# Side-chain replacements in a minibinder for a bacterial protein

The target is a bacterial pyridoxamine 5'-phosphate oxidase N-terminal domain-containing protein.

Target sequence: MTLDPQVDHRLRTEQNLWLATVRPNGTPHLVAIWFVWVAEKIYLCTGGDSVKVRNLTQNPQVSLALEDGTRPIVIEGLARPIDHPPAAVVDEFQRKYAWNIAGDDTYTQVIEIEPKRIRA

Starting binder, 68 residues: SEAAKERLRTKLLKADMLVAQHDEMSVATTLELFAEIKEIKRAIENGSASPAELEARIEALKEAIKSQ

In silico complex, binder last:
Amino acid sequence: MTLDPQVDHRLRTEQNLWLATVRPNGTPHLVAIWFVWVAEKIYLCTGGDSVKVRNLTQNPQVSLALEDGTRPIVIEGLARPIDHPPAAVVDEFQRKYAWNIAGDDTYTQVIEIEPKRIRA
Amino acid sequence: SEAAKERLRTKLLKADMLVAQHDEMSVATTLELFAEIKEIKRAIENGSASPAELEARIEALKEAIKSQ
């Protein structure tokens, strides 16, 4: 509920996270990905045909971890594809990565992740 | 020069994006590539290698990522 300001800062500034999704056969899939933190949700922008999007579409349960295991932040949440990201999300991808996701023809699928538990 | 550093930062960020969008890269390979990205980033900021050498390293890195 109340987010530690240091956790908020790290989510706004750190470049990559590890994303765990569940394949249809129940086995884990784990990849690095860029992300933004907006209005207490995580957003991703990636390929619509990717393994991660297929996995989370069938099973929305995801786990996320920041890269530094000596200062762990782990997020458990529910993912869903969305078609029209809020303007604040587009703006945050532009700020953090110099990346206009609204104009990208390759990575066309935005994923919204609602955190259910944040462990630091 | 600062302009050369900014050009290199942009190129390196594109390489990072390629790693961070790869769907089937192993964790071990991902960690190796991120370690190389971090090394190049330090060299850009410290000026410890020429811009031409760093540009060549970044282009080689991008090609290696695409071939994964």

All structures and changes in binding here are predictions, not measurements.

1. Logged Phe34Leu. Predicted affinity for the target: maintained. Phe34, on the binder's second helix, rests against the target's Asn16 and Ala32, while leucine only grazes those residues and Glu67. The aromatic ring appears dispensable, but the starting design remains the parent sequence.

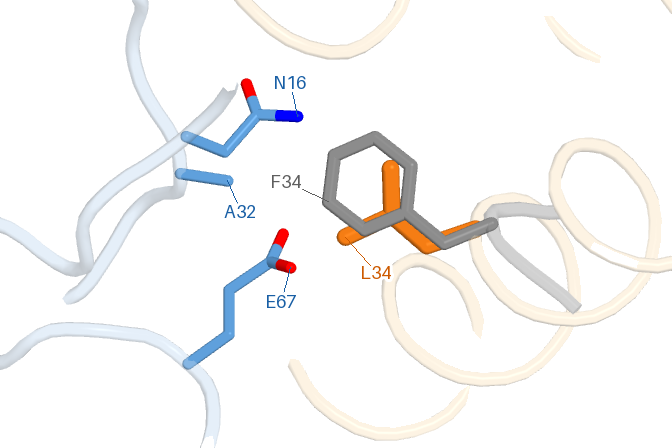
Phe34Leu, with the old side chain in gray, the new one in orange and the target's Asn16, Ala32 and Glu67 in blue. Here and below, any dashes link polar atoms that lie close in one sampled model; the text goes by what most predictions agree on, which may be fewer bonds.

2. Variant Leu13Pro + Leu18Gln brings a large predicted affinity loss. In the binder's first helix, Leu13 lies against the target's Trp34 and Tyr97, and proline loses both. The binder's Asp16 also gives up hydrogen bonds to the target's Asn16 and Trp34. Either residue at position 18 just brushes the target's Tyr107. Helix-distorting proline is the likelier cause, though the replacements are not separated.

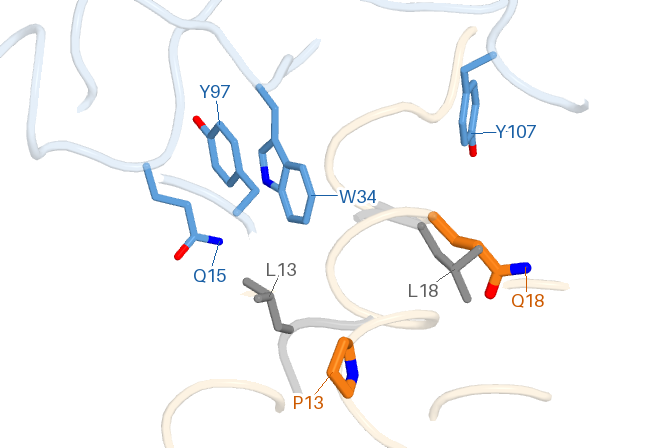
Leu13Pro + Leu18Gln near the target's Gln15, Trp34, Tyr97 and Tyr107.

3. Leu18His + Leu31Pro is likely a major setback. Leu18 makes only glancing contact with the target's Tyr107, but Leu31 sits against the target's Trp18. The variant cannot be placed reliably on the target. Proline may disrupt the second helix, although histidine could contribute.

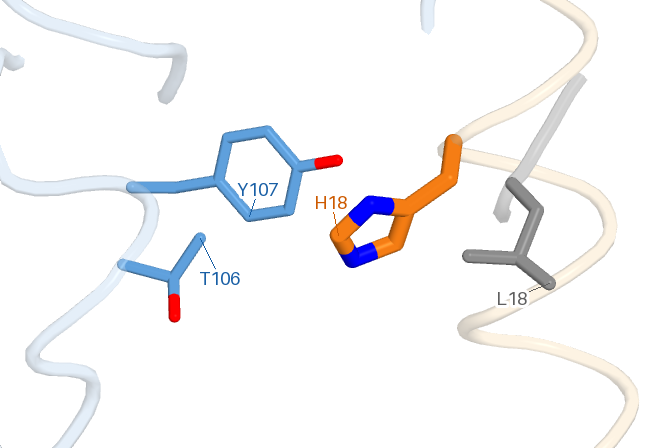
Leu18His beside the target's Thr106 and Tyr107.

4. Should Thr30Ala be made, recognition of the target is expected to continue essentially unaltered. Both side chains touch the target's Trp18 from the second helix, suggesting that a small nonpolar surface suffices and threonine's hydroxyl adds little. The parent sequence keeps Thr30.

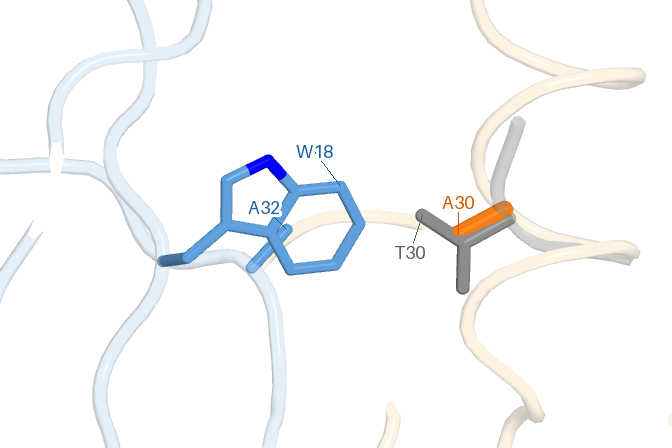
Thr30Ala beside the target's Trp18 and Ala32.

5. If Leu13Lys + Asp16Pro is introduced into the binder, binding is predicted to weaken sharply. Lysine finds no lasting partner where leucine meets the target's Trp34 and Tyr97. Proline still touches Trp34 but loses aspartate's hydrogen bonds to the target's Gln15, Asn16 and Trp34. Lost nonpolar contact, lost hydrogen bonds and a strained first helix could all matter.

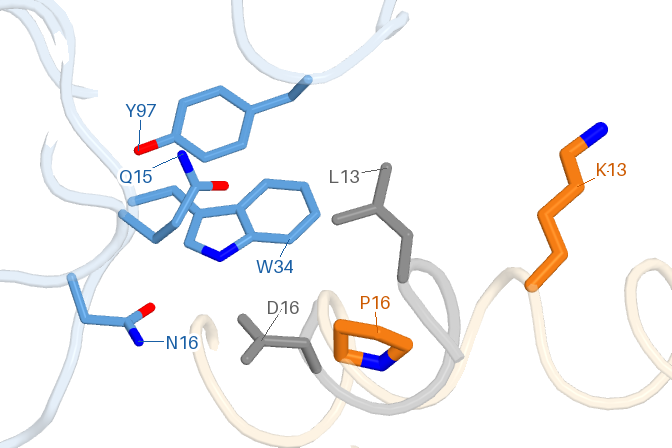
Leu13Lys + Asp16Pro near the target's Gln15, Asn16, Trp34 and Tyr97.

6. Logged Met17Tyr. Predicted affinity for the target: much worsened. From the first helix, methionine and tyrosine both contact the target's Trp34, Trp99 and Tyr107, so the contacts alone do not explain the drop. This aromatic cluster may accommodate a slender, flexible chain more easily than a rigid ring.

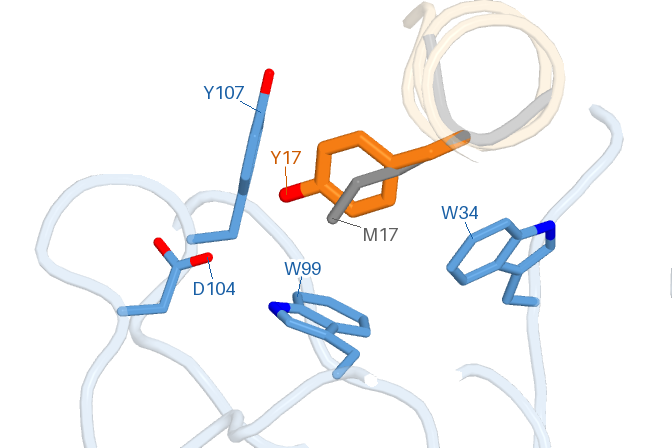
Met17Tyr among the target's Trp34, Trp99, Asp104 and Tyr107.

7. Variant Gln21Pro + Phe34Tyr gives a steep predicted affinity loss. Gln21, at the end of the first helix, hydrogen-bonds to the target's Thr46 and Cys45 backbone and leans on Tyr107. Proline cannot donate such bonds, while tyrosine adds a hydroxyl to the ring facing the target's Asn16 and Ala32. No dependable bound structure emerges, and either replacement could be responsible.

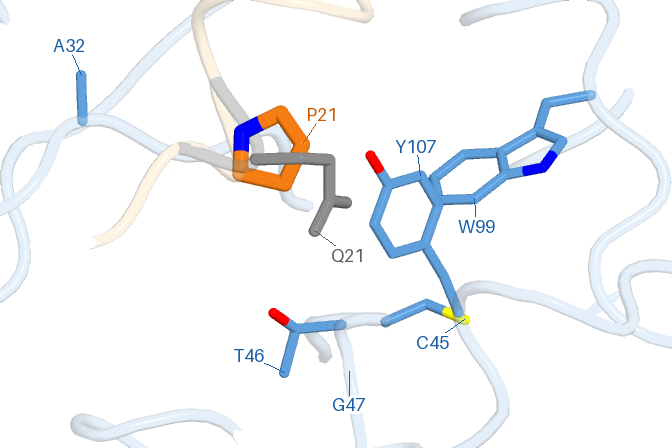
Gln21Pro near the target's Cys45, Thr46, Trp99 and Tyr107.

8. Phe34Asn is likely a serious setback. Asparagine loses the target's Ala32 and only skims Asn16 and Glu67, while the binder's Asp16 loses its hydrogen bonds to the target's Asn16 and Trp34. Since leucine is tolerated with similarly light contact, position 34 probably needs nonpolar bulk, perhaps partly to support the binder's own helices.

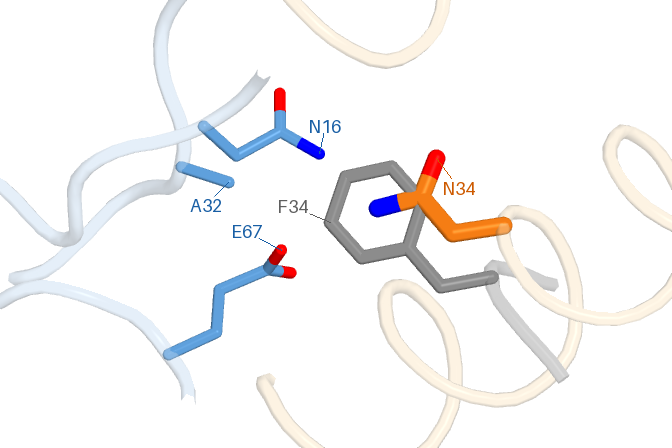
Phe34Asn beside the target's Asn16, Ala32 and Glu67.

9. Should His22Arg + Asp23Tyr be made, predicted recognition of the target deteriorates severely. Both positions lie in the loop after the first helix. His22 hardly reaches the target's Val31, but Asp23 forms a salt bridge with the target's Lys52, hydrogen-bonds to His29 and the Val51 backbone, and nestles against Ser50. The variant has no reliable binding arrangement. Exchanging that compact, negative side chain for a bulky ring is a plausible cause, though arginine may share the blame.

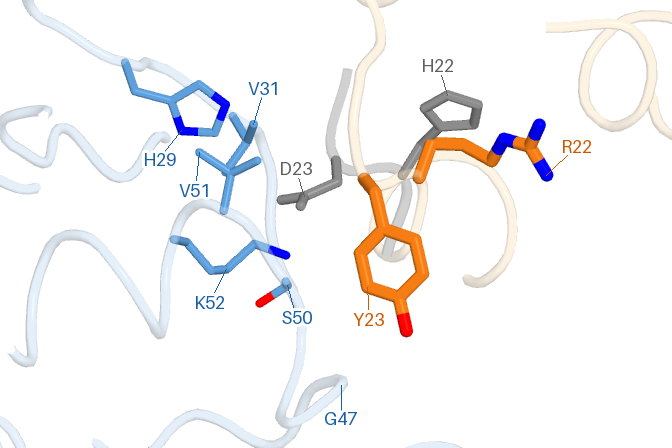
His22Arg + Asp23Tyr near the target's His29, Val31, Ser50, Val51 and Lys52.

10. If Glu24Met + Phe34Met is introduced, binding is predicted to weaken. Loop position 24 stays in faint contact with the target's Val51. Met34 leaves the target's Asn16 and Ala32 for Trp18 and Glu67. That shift may suit the surface less well, but removing the glutamate's charge could also matter.

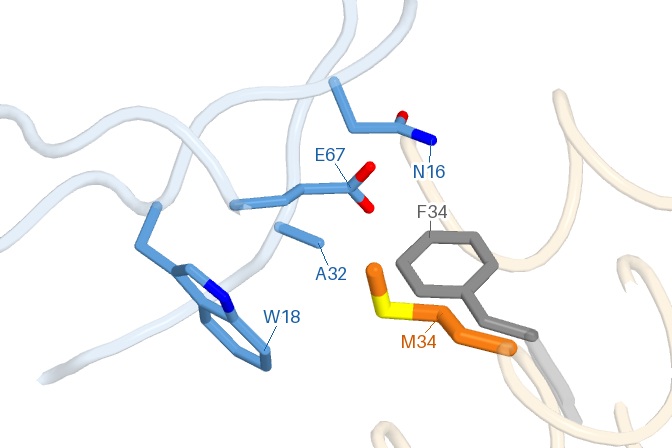
Phe34Met near the target's Asn16, Trp18, Ala32 and Glu67.

11. Logged Gln21Met + Phe34Ser. Predicted affinity for the target: greatly worsened. Methionine lacks the amide that bonds to the target's Cys45 and Thr46, and serine removes the nonpolar bulk beside the target's Asn16 and Ala32. The modelled complex is too uncertain to interpret. Given the result with Asn34, serine alone might be enough, so glutamine's importance remains unproven.

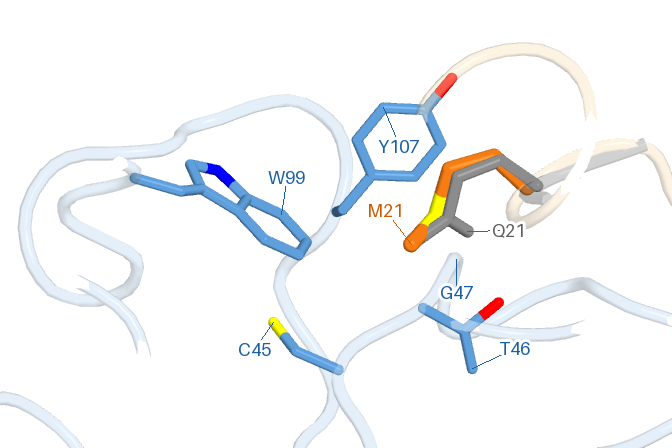
Gln21Met near the target's Cys45, Thr46, Trp99 and Tyr107.

12. Variant Ser26Glu yields predicted affinity parity. Neither residue at this loop position holds a contact with the target, which probably explains why the added charge makes little difference. The parent sequence is unchanged.

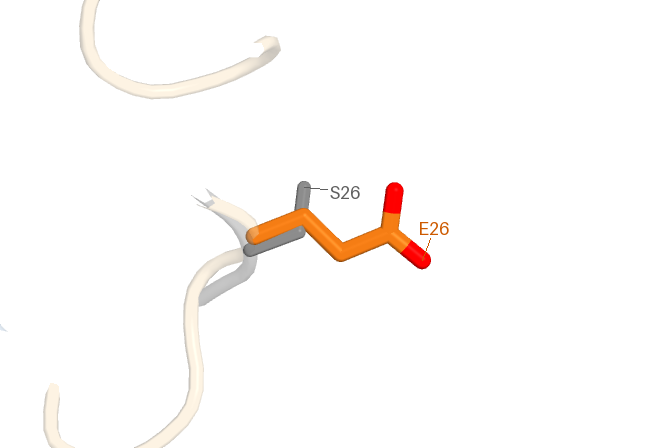
Ser26Glu, with no target residue close enough to be drawn.

13. Leu31Ile + Phe34Leu is likely an improvement. Isoleucine keeps leucine's contact with the target's Trp18, and Leu34 again lightly touches the target's Asn16, Ala32 and Glu67. The binder's Lys38 gains a salt bridge to Glu67, while its Asp16 loses a hydrogen bond to the target's Gln15. Phe34Leu alone is neutral, so the benefit presumably comes from isoleucine or the pairing, perhaps by reseating the second helix. This variant becomes the parent sequence.

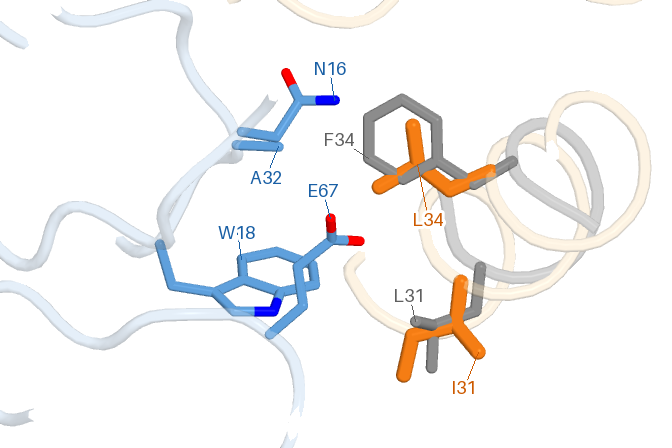
Leu31Ile + Phe34Leu beside the target's Asn16, Trp18, Ala32 and Glu67.

14. Should Leu13Trp be made, recognition of the target is expected to improve. In the current parent sequence, Leu13 contacts only the target's Trp34. Tryptophan keeps that contact, reaches Trp99 and hydrogen-bonds to the Tyr97 backbone, so its broad ring and NH donor seem well matched to this aromatic patch. The binder's Asp16 and Lys41 now bond to the target's Gln15, although Asp16 releases the target's Asn16 and its hydrogen bond to Trp34. Trp13 is carried forward.

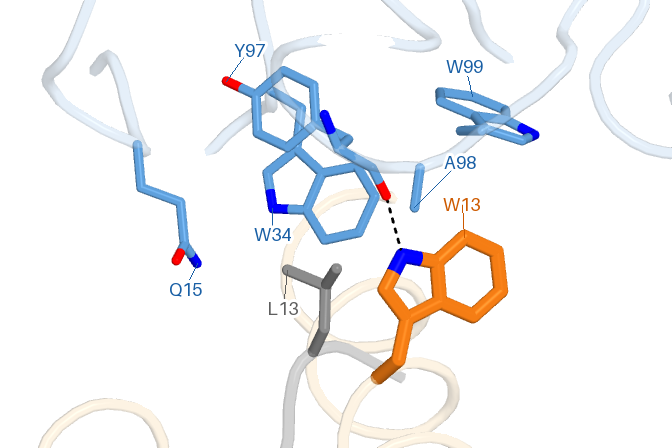
Leu13Trp near the target's Gln15, Trp34, Tyr97 and Trp99.

15. If Trp13Tyr is introduced, binding is predicted to weaken. Tyrosine preserves the contact with the target's Trp34 and the hydrogen bond to the Tyr97 backbone, but no longer meets Trp99. Tryptophan's advantage therefore seems to lie in the wider surface it covers, and it stays.

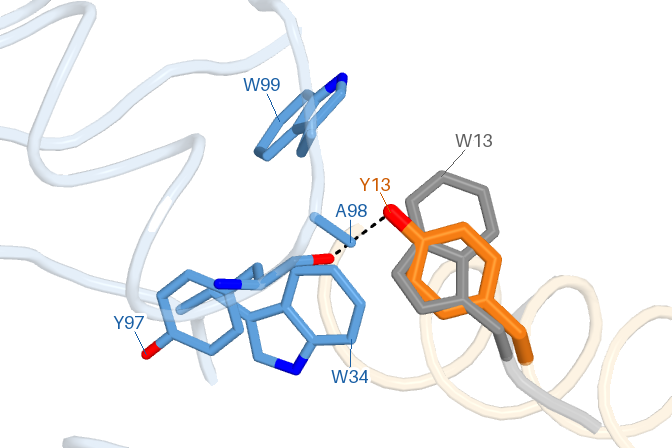
Trp13Tyr among the target's Trp34, Tyr97, Ala98 and Trp99.

16. Logged Met17Gln. Predicted affinity for the target: maintained. Glutamine still touches the target's Trp34 and Tyr107 but loses Trp99, and the binder's Ile31 slips off the target's Trp18. With glutamine tolerated and tyrosine costly, shape and flexibility appear to matter more here than hydrophobicity. The parent sequence retains Met17.

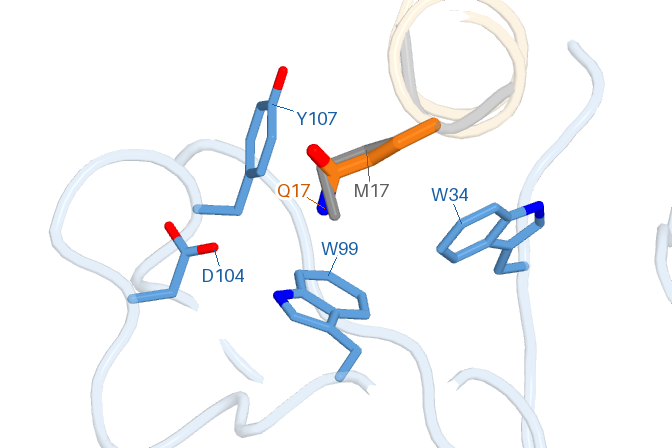
Met17Gln among the target's Trp34, Trp99, Asp104 and Tyr107.

17. Variant Ile31Ala + Lys41Phe produces a large predicted affinity loss. Alanine scarcely reaches the target's Trp18, and phenylalanine, farther along the second helix, loses lysine's hydrogen bond to the target's Gln15. The binder's Trp13 also parts from the target's Trp99. Regained hydrogen bonds from the binder's Asp16 to the target's Asn16 and Trp34 apparently do not compensate. The cost cannot be assigned to either replacement alone.

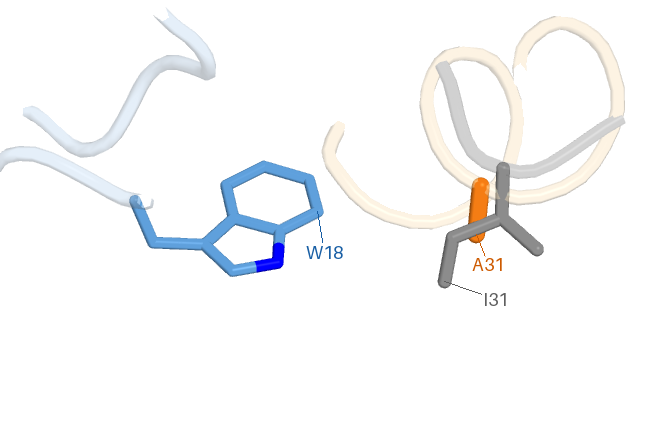
Ile31Ala beside the target's Trp18.

18. Ser1Gly + Lys66Arg is likely a wash. These positions, at the binder's N-terminus and in its third helix, have no persistent contact with the target before or after. Neither replacement is kept.

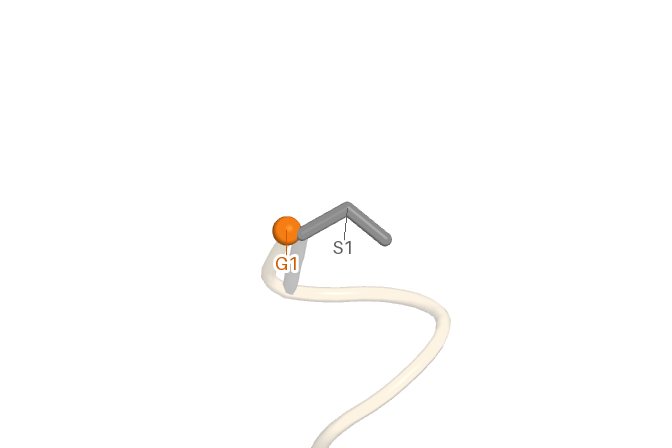
Ser1Gly, with no target residue close enough to be drawn.

The best design is variant 14, which carries Leu13Trp + Leu31Ile + Phe34Leu. It has a confidently modelled interface and is predicted to bind far better than the starting binder.

Final sequence: SEAAKERLRTKLWKADMLVAQHDEMSVATTIELLAEIKEIKRAIENGSASPAELEARIEALKEAIKSQ

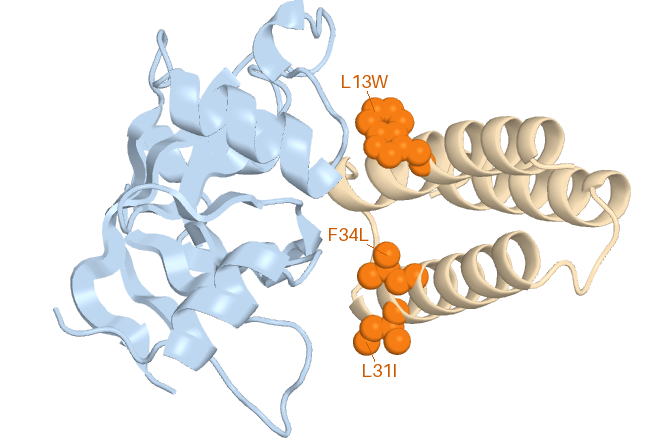
The whole final complex, with the target in pale blue, the binder in pale orange and side chains that differ from the start as orange spheres.

On the binder's first helix, the predictions favor tryptophan at position 13, spanning the target's Trp34 and Trp99 and bonding to the Tyr97 backbone. Position 17 suits a flexible, unbranched side chain such as methionine or glutamine, while Ala20 fits against the target's Ile33 and Trp34.

They also favor keeping the binder's polar contacts: Asp16 and Lys41 with the target's Gln15, Gln21 with Cys45 and Thr46, and Asp23 with His29, Val51 and Lys52. This evidence is less direct, because each of these binder residues is replaced only alongside another.

On the second helix, the binder's Val27, Thr30 and Ile31 cover the target's Trp18. The preferred combination is isoleucine at 31 with leucine at 34, and position 30 can be as small as alanine. Positions 1, 26 and 66 tolerate the replacements tried. The predictions argue against tyrosine at 17, a small polar residue at 34, and combinations that put proline into the contacting helices or strip away the polar contacts.